The target was the gamma-butyrobetaine hydroxylase-like N-terminal domain-containing protein from Nitrobacteraceae.

Target sequence: MSVAPSKLARIDVAPARIGVSADLDALELVLDHGEQLRLPAGALRAACRCAFCVRARIDGVFPERFDGLAITGVAPIGGYAVNLAFSDGHNRGIYPWSLLRALGDE

Starting minibinder sequence: MSFKEMMKEAFKEAIREFAEQNGISEEEIMKMFQEHEDLKDGLEQLFEAFKDEDYDKYKIELLGSVEEKNPKLAEILAQIFFIMMDKLEEMMN

A model of the two together, with the target as the first chain:
Amino acid sequence: MSVAPSKLARIDVAPARIGVSADLDALELVLDHGEQLRLPAGALRAACRCAFCVRARIDGVFPERFDGLAITGVAPIGGYAVNLAFSDGHNRGIYPWSLLRALGDE
Amino acid sequence: MSFKEMMKEAFKEAIREFAEQNGISEEEIMKMFQEHEDLKDGLEQLFEAFKDEDYDKYKIELLGSVEEKNPKLAEILAQIFFIMMDKLEEMMN
């Protein structure tokens, strides 16, 4: 049984490499064709879509910015996403590869 | 409208947006969902649990069960969940 063609098969592609910057203040990705992305910890934290963050935004109490944040953990979730932990103790976010690429485009 | 109802609406809108962005019909996506036994019930249970402190854990568990049988569907669903949260925030703002 064939689903829609190559577009579905290439909707999201894992980076060739993923790591934390030396200062711990950014996530660094090397994409499968060599392009490099640097995603600041504050931007990643602000983009979190966990239930706690979503509810905080709905309730109007989500912080306007995240200063001095470090990335303290990076863990793959299946083949499609990564979980990030931050120095403020927040570790619930799920970041699909497509989100990380979109954040890199600003 | 209840949170569960708003989440179901946001999910439908997220499917439409994902389909448009990727040049895929909504019907094709719904067919893929129907091929995964119990996904509909799993989604209902997940949306009902939105206010539960373990919601994100349940979401990861559902995605994992989908990935076991259809890794591509899990990739698609994870992206739709991301869009859904944006839609939910828009509806409630």

Every structure and every statement about binding here came from computational prediction rather than measurement.

## Round 1: E67Y + A78L

With E67Y + A78L, predicted affinity was far lower than for the starting design, which remained the template, the best design so far. In binder helix 4, E67 had hydrogen-bonded to the backbone of target G79 and rested against G78 and Y80. Tyrosine kept only Y80. In helix 5, L78 reached beyond target Y80 to I94 and P96, while packing on target I11 and S98 was lost elsewhere. The missing hydrogen bond or crowding by leucine could have been responsible.

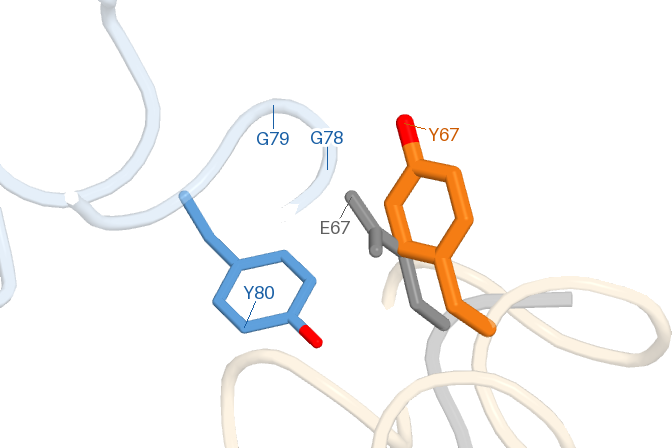
E67Y beside target G78, G79 and Y80, with the old side chain gray, the new one orange and target residues blue. Only one of the repeated predictions is pictured each time, with dashes for its possible hydrogen bonds; the text goes by what most predictions agree on, which may be fewer bonds.

## Round 2: D56S + E89Q

The computed verdict on D56S + E89Q was a severely impaired binder. D56, in binder helix 4, had touched target C50 and hydrogen-bonded to the backbone of A51. E89, in helix 5, had lain against target V54 and formed a salt bridge with R57. The variant could not be placed reliably on the target, so its contacts were unknown, and removing either carboxylate might have mattered.

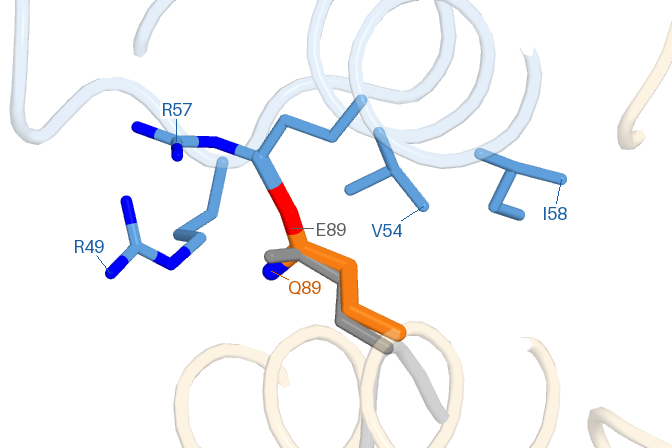
E89Q among target R49, V54, R57 and I58.

## Round 3: A78K + M85K

The A78K + M85K variant was predicted to bind much worse. In the template's helix 5, A78 had sat against target Y80, and M85 against target R49 and V54. No trustworthy model of the new complex emerged. Burying a charge is costly, so lysine plausibly suited these packed sites poorly, particularly beside the target's positive R49.

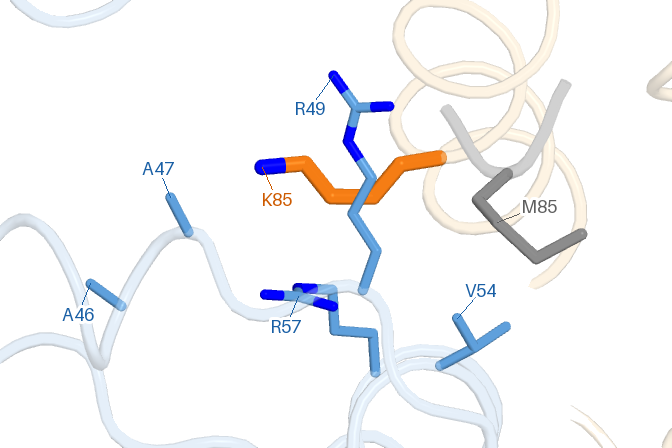
M85K near target R49, V54 and R57.

## Round 4: K51E + L88N

Compared with the template, K51E + L88N produced far looser modelled binding. Binder loop position 51 only grazed target R55, before and after, and helix 5 position 88 likewise grazed target V54. Elsewhere, binder F50 lost its packing on target R55, and binder I76 on target I11. The faint contacts at the substituted positions did not explain so large a drop.

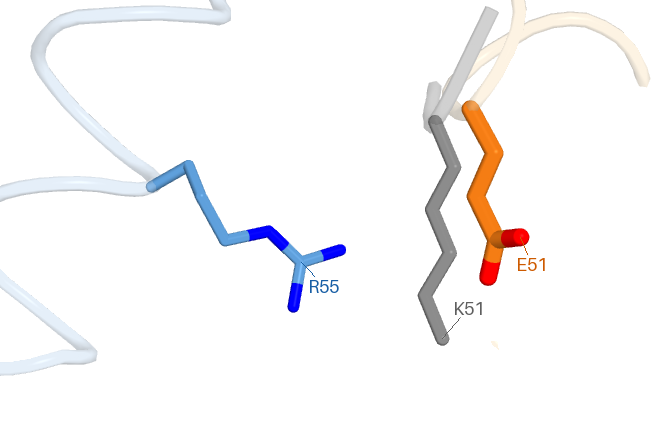
K51E next to target R55.

## Round 5: F18L + E67N + E75R

Predicted engagement of the target waned with F18L + E67N + E75R. In binder helix 1, L18 still met target I11, and in helix 5, R75 still met target Y80. The shorter N67 kept Y80 too, but hydrogen-bonded to the target backbone at G78 instead of G79. Binder N22 and F82 gained contacts, while I60 lost target I77. Both replacements of E67 had now accompanied losses, suggesting that its reach mattered, although neither was tested alone.

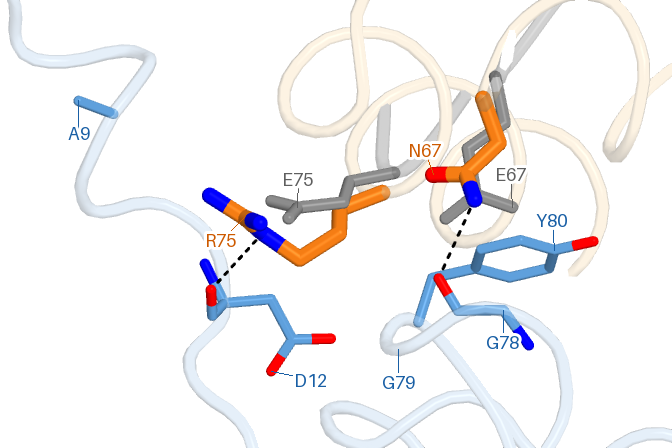
E75R and E67N with target D12, G78, G79 and Y80.

## Round 6: F50W + L63F + Q79K

For F50W + L63F + Q79K, computed affinity fell far below the template's. In the binder loop, W50 added target V54 to the existing contacts with A51 and R55, and in helix 4, F63 stayed on target Y80. In helix 5, K79 gave up glutamine's hydrogen bond to target S98, and binder F18 slipped off target I11. The larger aromatic side chains either failed to compensate or contributed to the loss.

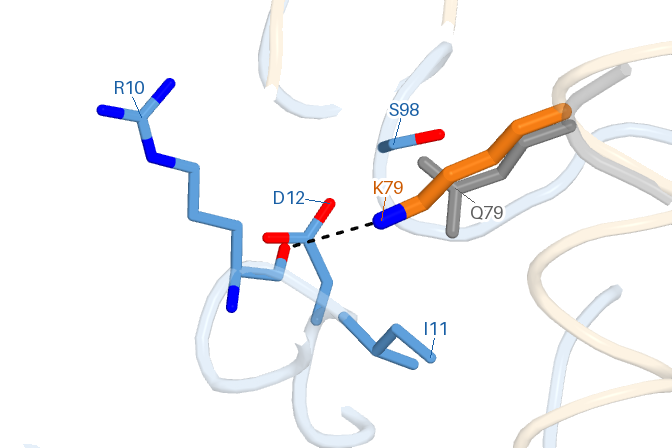
Q79K near target R10, I11, D12 and S98.

## Round 7: I60H + L88A

I60H + L88A yielded an impaired binder in the prediction. I60, in binder helix 4, had bridged target I77 and I94, two strand residues forming a hydrophobic patch. The more polar histidine kept only I77 and was probably a poorer match. A88 lost leucine's marginal contact with target V54, and binder F50 and E89 lost packing on target A51 and V54, respectively, so the disturbance extended beyond position 60.

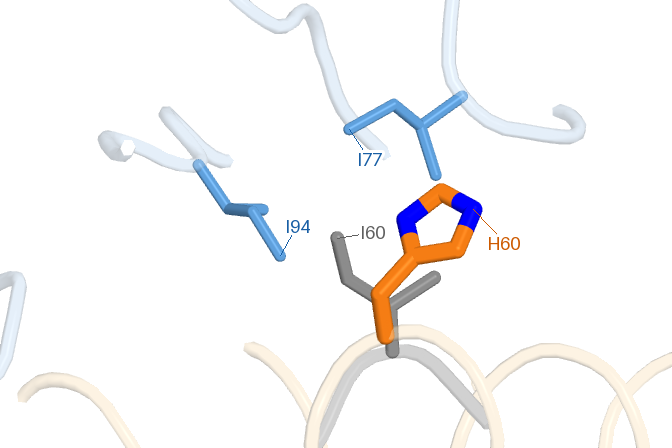
I60H with target I77 and I94.

## Round 8: E53I + Q79K

The E53I + Q79K variant was expected to bind the target worse. Binder loop residue 53 kept its backbone hydrogen bond to target R92 and, as isoleucine, gained packing against target F52. As in round 6, however, K79 lacked the hydrogen bond to target S98, and binder F18 left target I11. The repetition pointed toward Q79K as a liability without isolating it.

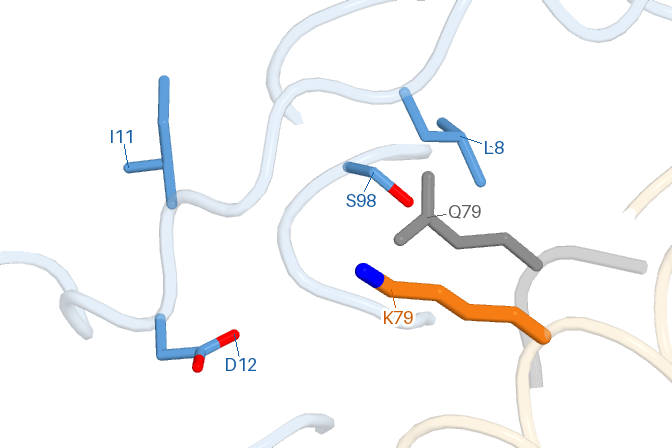
Q79K alongside target L8, I11, D12 and S98.

## Round 9: E28H + M85K + E89Q

E28H + M85K + E89Q led to much looser predicted binding. E28, in binder helix 2, had made no consistent target contact, whereas M85 and E89 had together covered target R49, V54 and R57. The variant's placement was too uncertain to read contacts from. Adding a positive charge and removing a negative one beside two target arginines may have been unfavorable.

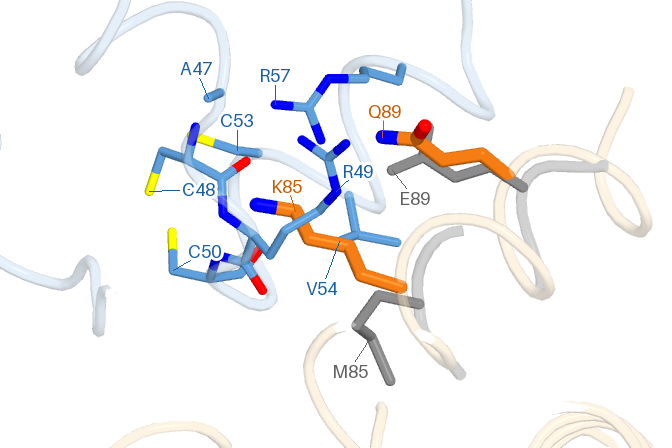
E89Q and M85K near target R49, V54 and R57, with the variant laid onto the earlier design's pose.

## Round 10: E53D + A78V

Modelled engagement intensified with E53D + A78V, and this variant became the template. Binder D53 preserved the backbone hydrogen bond to target R92 and added packing on F52. V78 retained target Y80 and also reached P96, although binder I76 and Q79 lost packing on target I11 and S98, respectively. Valine may have filled space that alanine left empty, without leucine's bulk or lysine's charge. Either substitution could have supplied the gain.

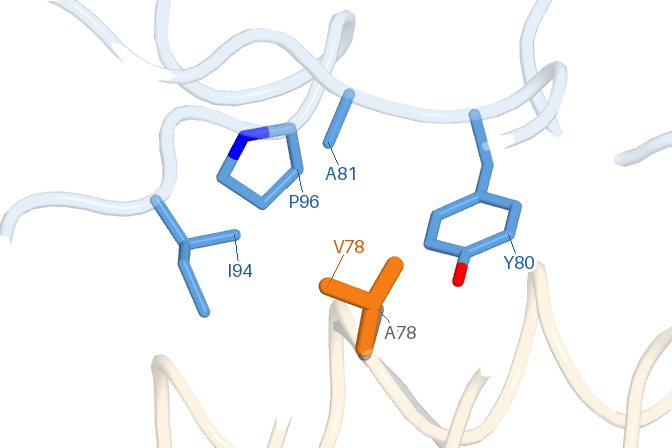
A78V among target Y80, A81, I94 and P96.

## Round 11: K51E + Y55F

Predicted affinity for K51E + Y55F was similar to that of the template, which was retained. Binder K51 had by now acquired a backbone hydrogen bond to target R55, whereas E51 only brushed that residue. In helix 4, F55 sat against target A51 as tyrosine had, suggesting that the hydroxyl was dispensable. Binder M85 lost its packing on target R49. Tolerance of K51E here cast suspicion on L88N in round 4, though the templates differed.

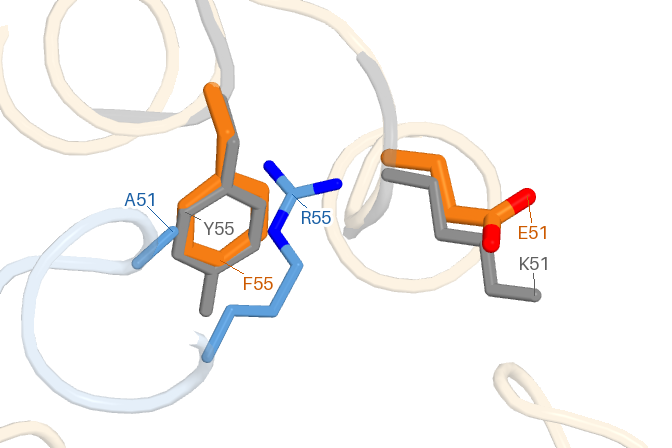
Y55F and K51E beside target A51 and R55.

## Round 12: K72E + F82M

The computed verdict on K72E + F82M was an improved binder, and both helix 5 substitutions were carried forward. Position 72 had no stable target contact in either form, and M82 touched the same target residues as phenylalanine: R49, P96 and L99. The contacts therefore left the gain unexplained. Flexible methionine might have fitted more comfortably, or the charge reversal might have helped at a distance.

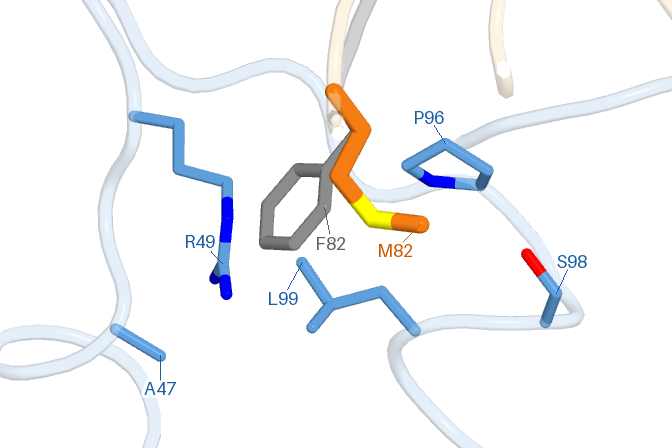
F82M with target R49, P96 and L99.

## Round 13: A74V + E89Y

A74V + E89Y was predicted to bind far worse than the new template. In binder helix 5, V74 stayed against target Y80. Y89 lost glutamate's salt bridge to target R57 and its packing on V54, leaving only a glancing contact with R57. Binder K59 also lost target I94, and binder M82 lost target R49. The aromatic ring may have fitted poorly, although crowding from valine remained possible.

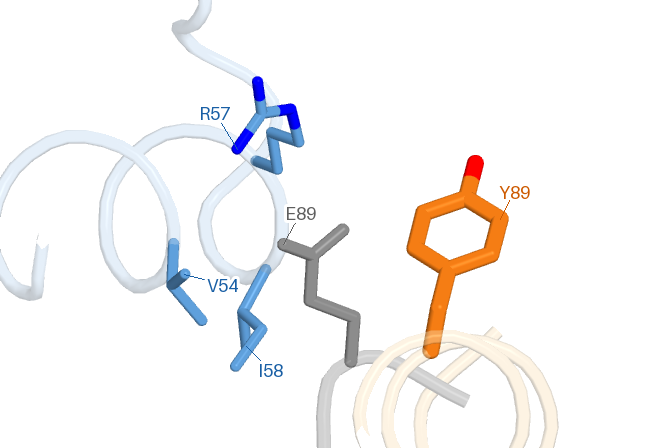
E89Y near target V54, R57 and I58.

## Round 14: D56L + E89D

Against the template, D56L + E89D produced far looser computed binding, with no dependable bound arrangement. Leucine's side chain could not have supplied the hydrogen bond from binder D56 to the backbone of target A51. Aspartate at binder position 89 preserved the charge that had paired with target R57, but shortened its reach. As in round 2, these positions changed together, so their effects could not be separated.

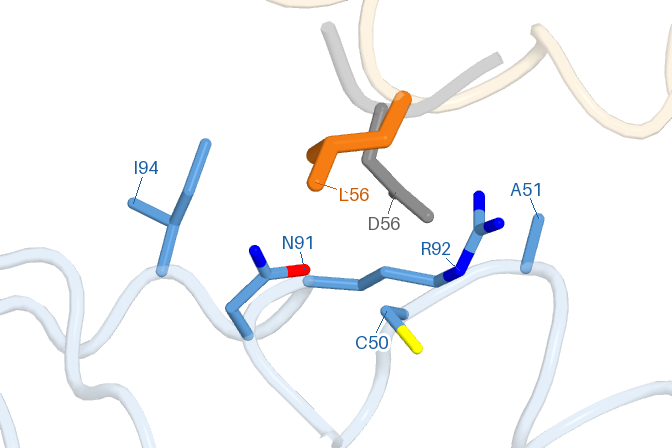
D56L beside target C50, A51 and R92.

## Round 15: G64A + E75S + E89I

Predicted engagement strengthened with G64A + E75S + E89I, and all three entered the template. Binder I89 gave up the salt bridge but, unlike tyrosine, kept packing on target V54 and R57. A negative charge was thus not essential there in this combination.

In helix 4, A64 only skimmed target Y80, as glycine had, but alanine might have stabilized the helix. Binder S75 relinquished glutamate's packing on target I11 and Y80, while binder N22 picked up I11. No single substitution could be credited.

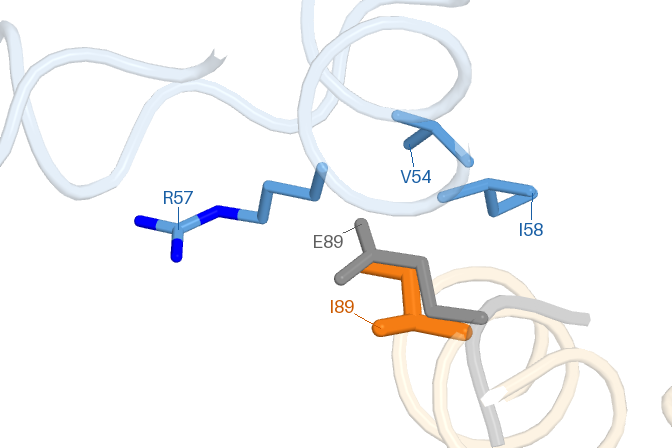
E89I with target V54, R57 and I58.

## Round 16: F18W + D56R

With F18W + D56R, modelled affinity was far lower, and the template stood. Binder D56 had touched target C50, hydrogen-bonded to the A51 backbone and, in this template, formed a salt bridge with R92. Arginine lost these interactions, instead lying against target R92 and hydrogen-bonding to its backbone, which probably brought like charges together. Binder residues 18 and 22 shifted from target I11 to R10, and the binder loop lost a hydrogen bond to target R55 and packing on F52. Either substitution could have contributed.

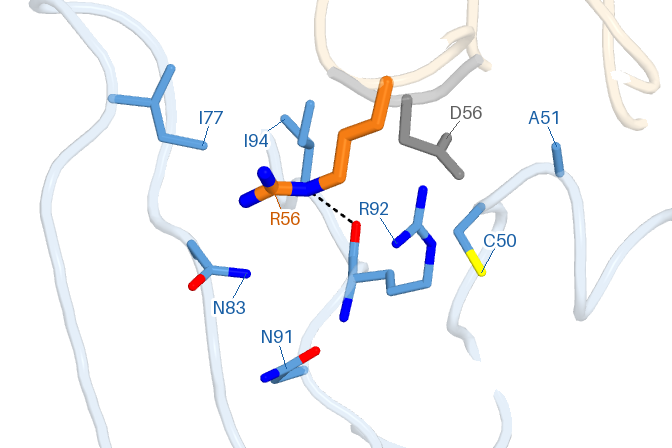
D56R among target C50, A51, R92 and I94.

## What the predictions favored

The best design came from round 15 and was predicted to bind far better than the start. It carried E53D + G64A + K72E + E75S + A78V + F82M + E89I.

Final sequence: MSFKEMMKEAFKEAIREFAEQNGISEEEIMKMFQEHEDLKDGLEQLFEAFKDDDYDKYKIELLASVEEKNPELASILVQIFMIMMDKLIEMMN

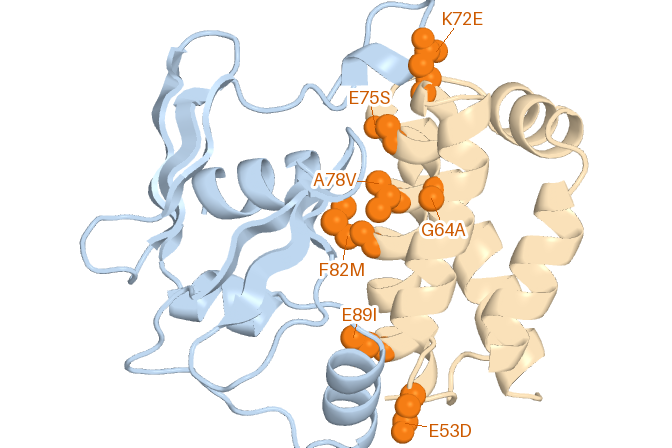
The whole final complex, with the target pale blue, the binder pale orange and side chains that differ from the start as orange spheres.

The predictions favored moderately sized hydrophobic side chains along binder helices 4 and 5. Binder I60 covered target I77 and I94, while binder L63, A74 and V78 surrounded target Y80. Binder M82, M85, I89 and M92 continued across target P96, L99, R49, V54, R57 and I58. Beyond these helices, binder F18 met target I11, and binder F50 and D53 lay against the target helix bearing A51 and F52.

Every improved design also retained a set of polar binder residues: D56 for the target's A51 backbone, E67 for its G79 backbone, and Q79, which hydrogen-bonded to target D12 and S98 in the final model. There, binder D56 and D86 also formed salt bridges with target R92 and R49, respectively, although D86 was never varied.

The predictions disfavored variants that replaced binder D56 or E67, put lysine at 78, 79 or 85, put histidine at 60, or changed F18 or L88. At 89, isoleucine accompanied a gain, whereas glutamine, aspartate and tyrosine accompanied large losses. Because substitutions always came in groups, these preferences remained inferences. Together they favored keeping the hydrogen bonds to the target backbone and making modest adjustments to the hydrophobic packing around them.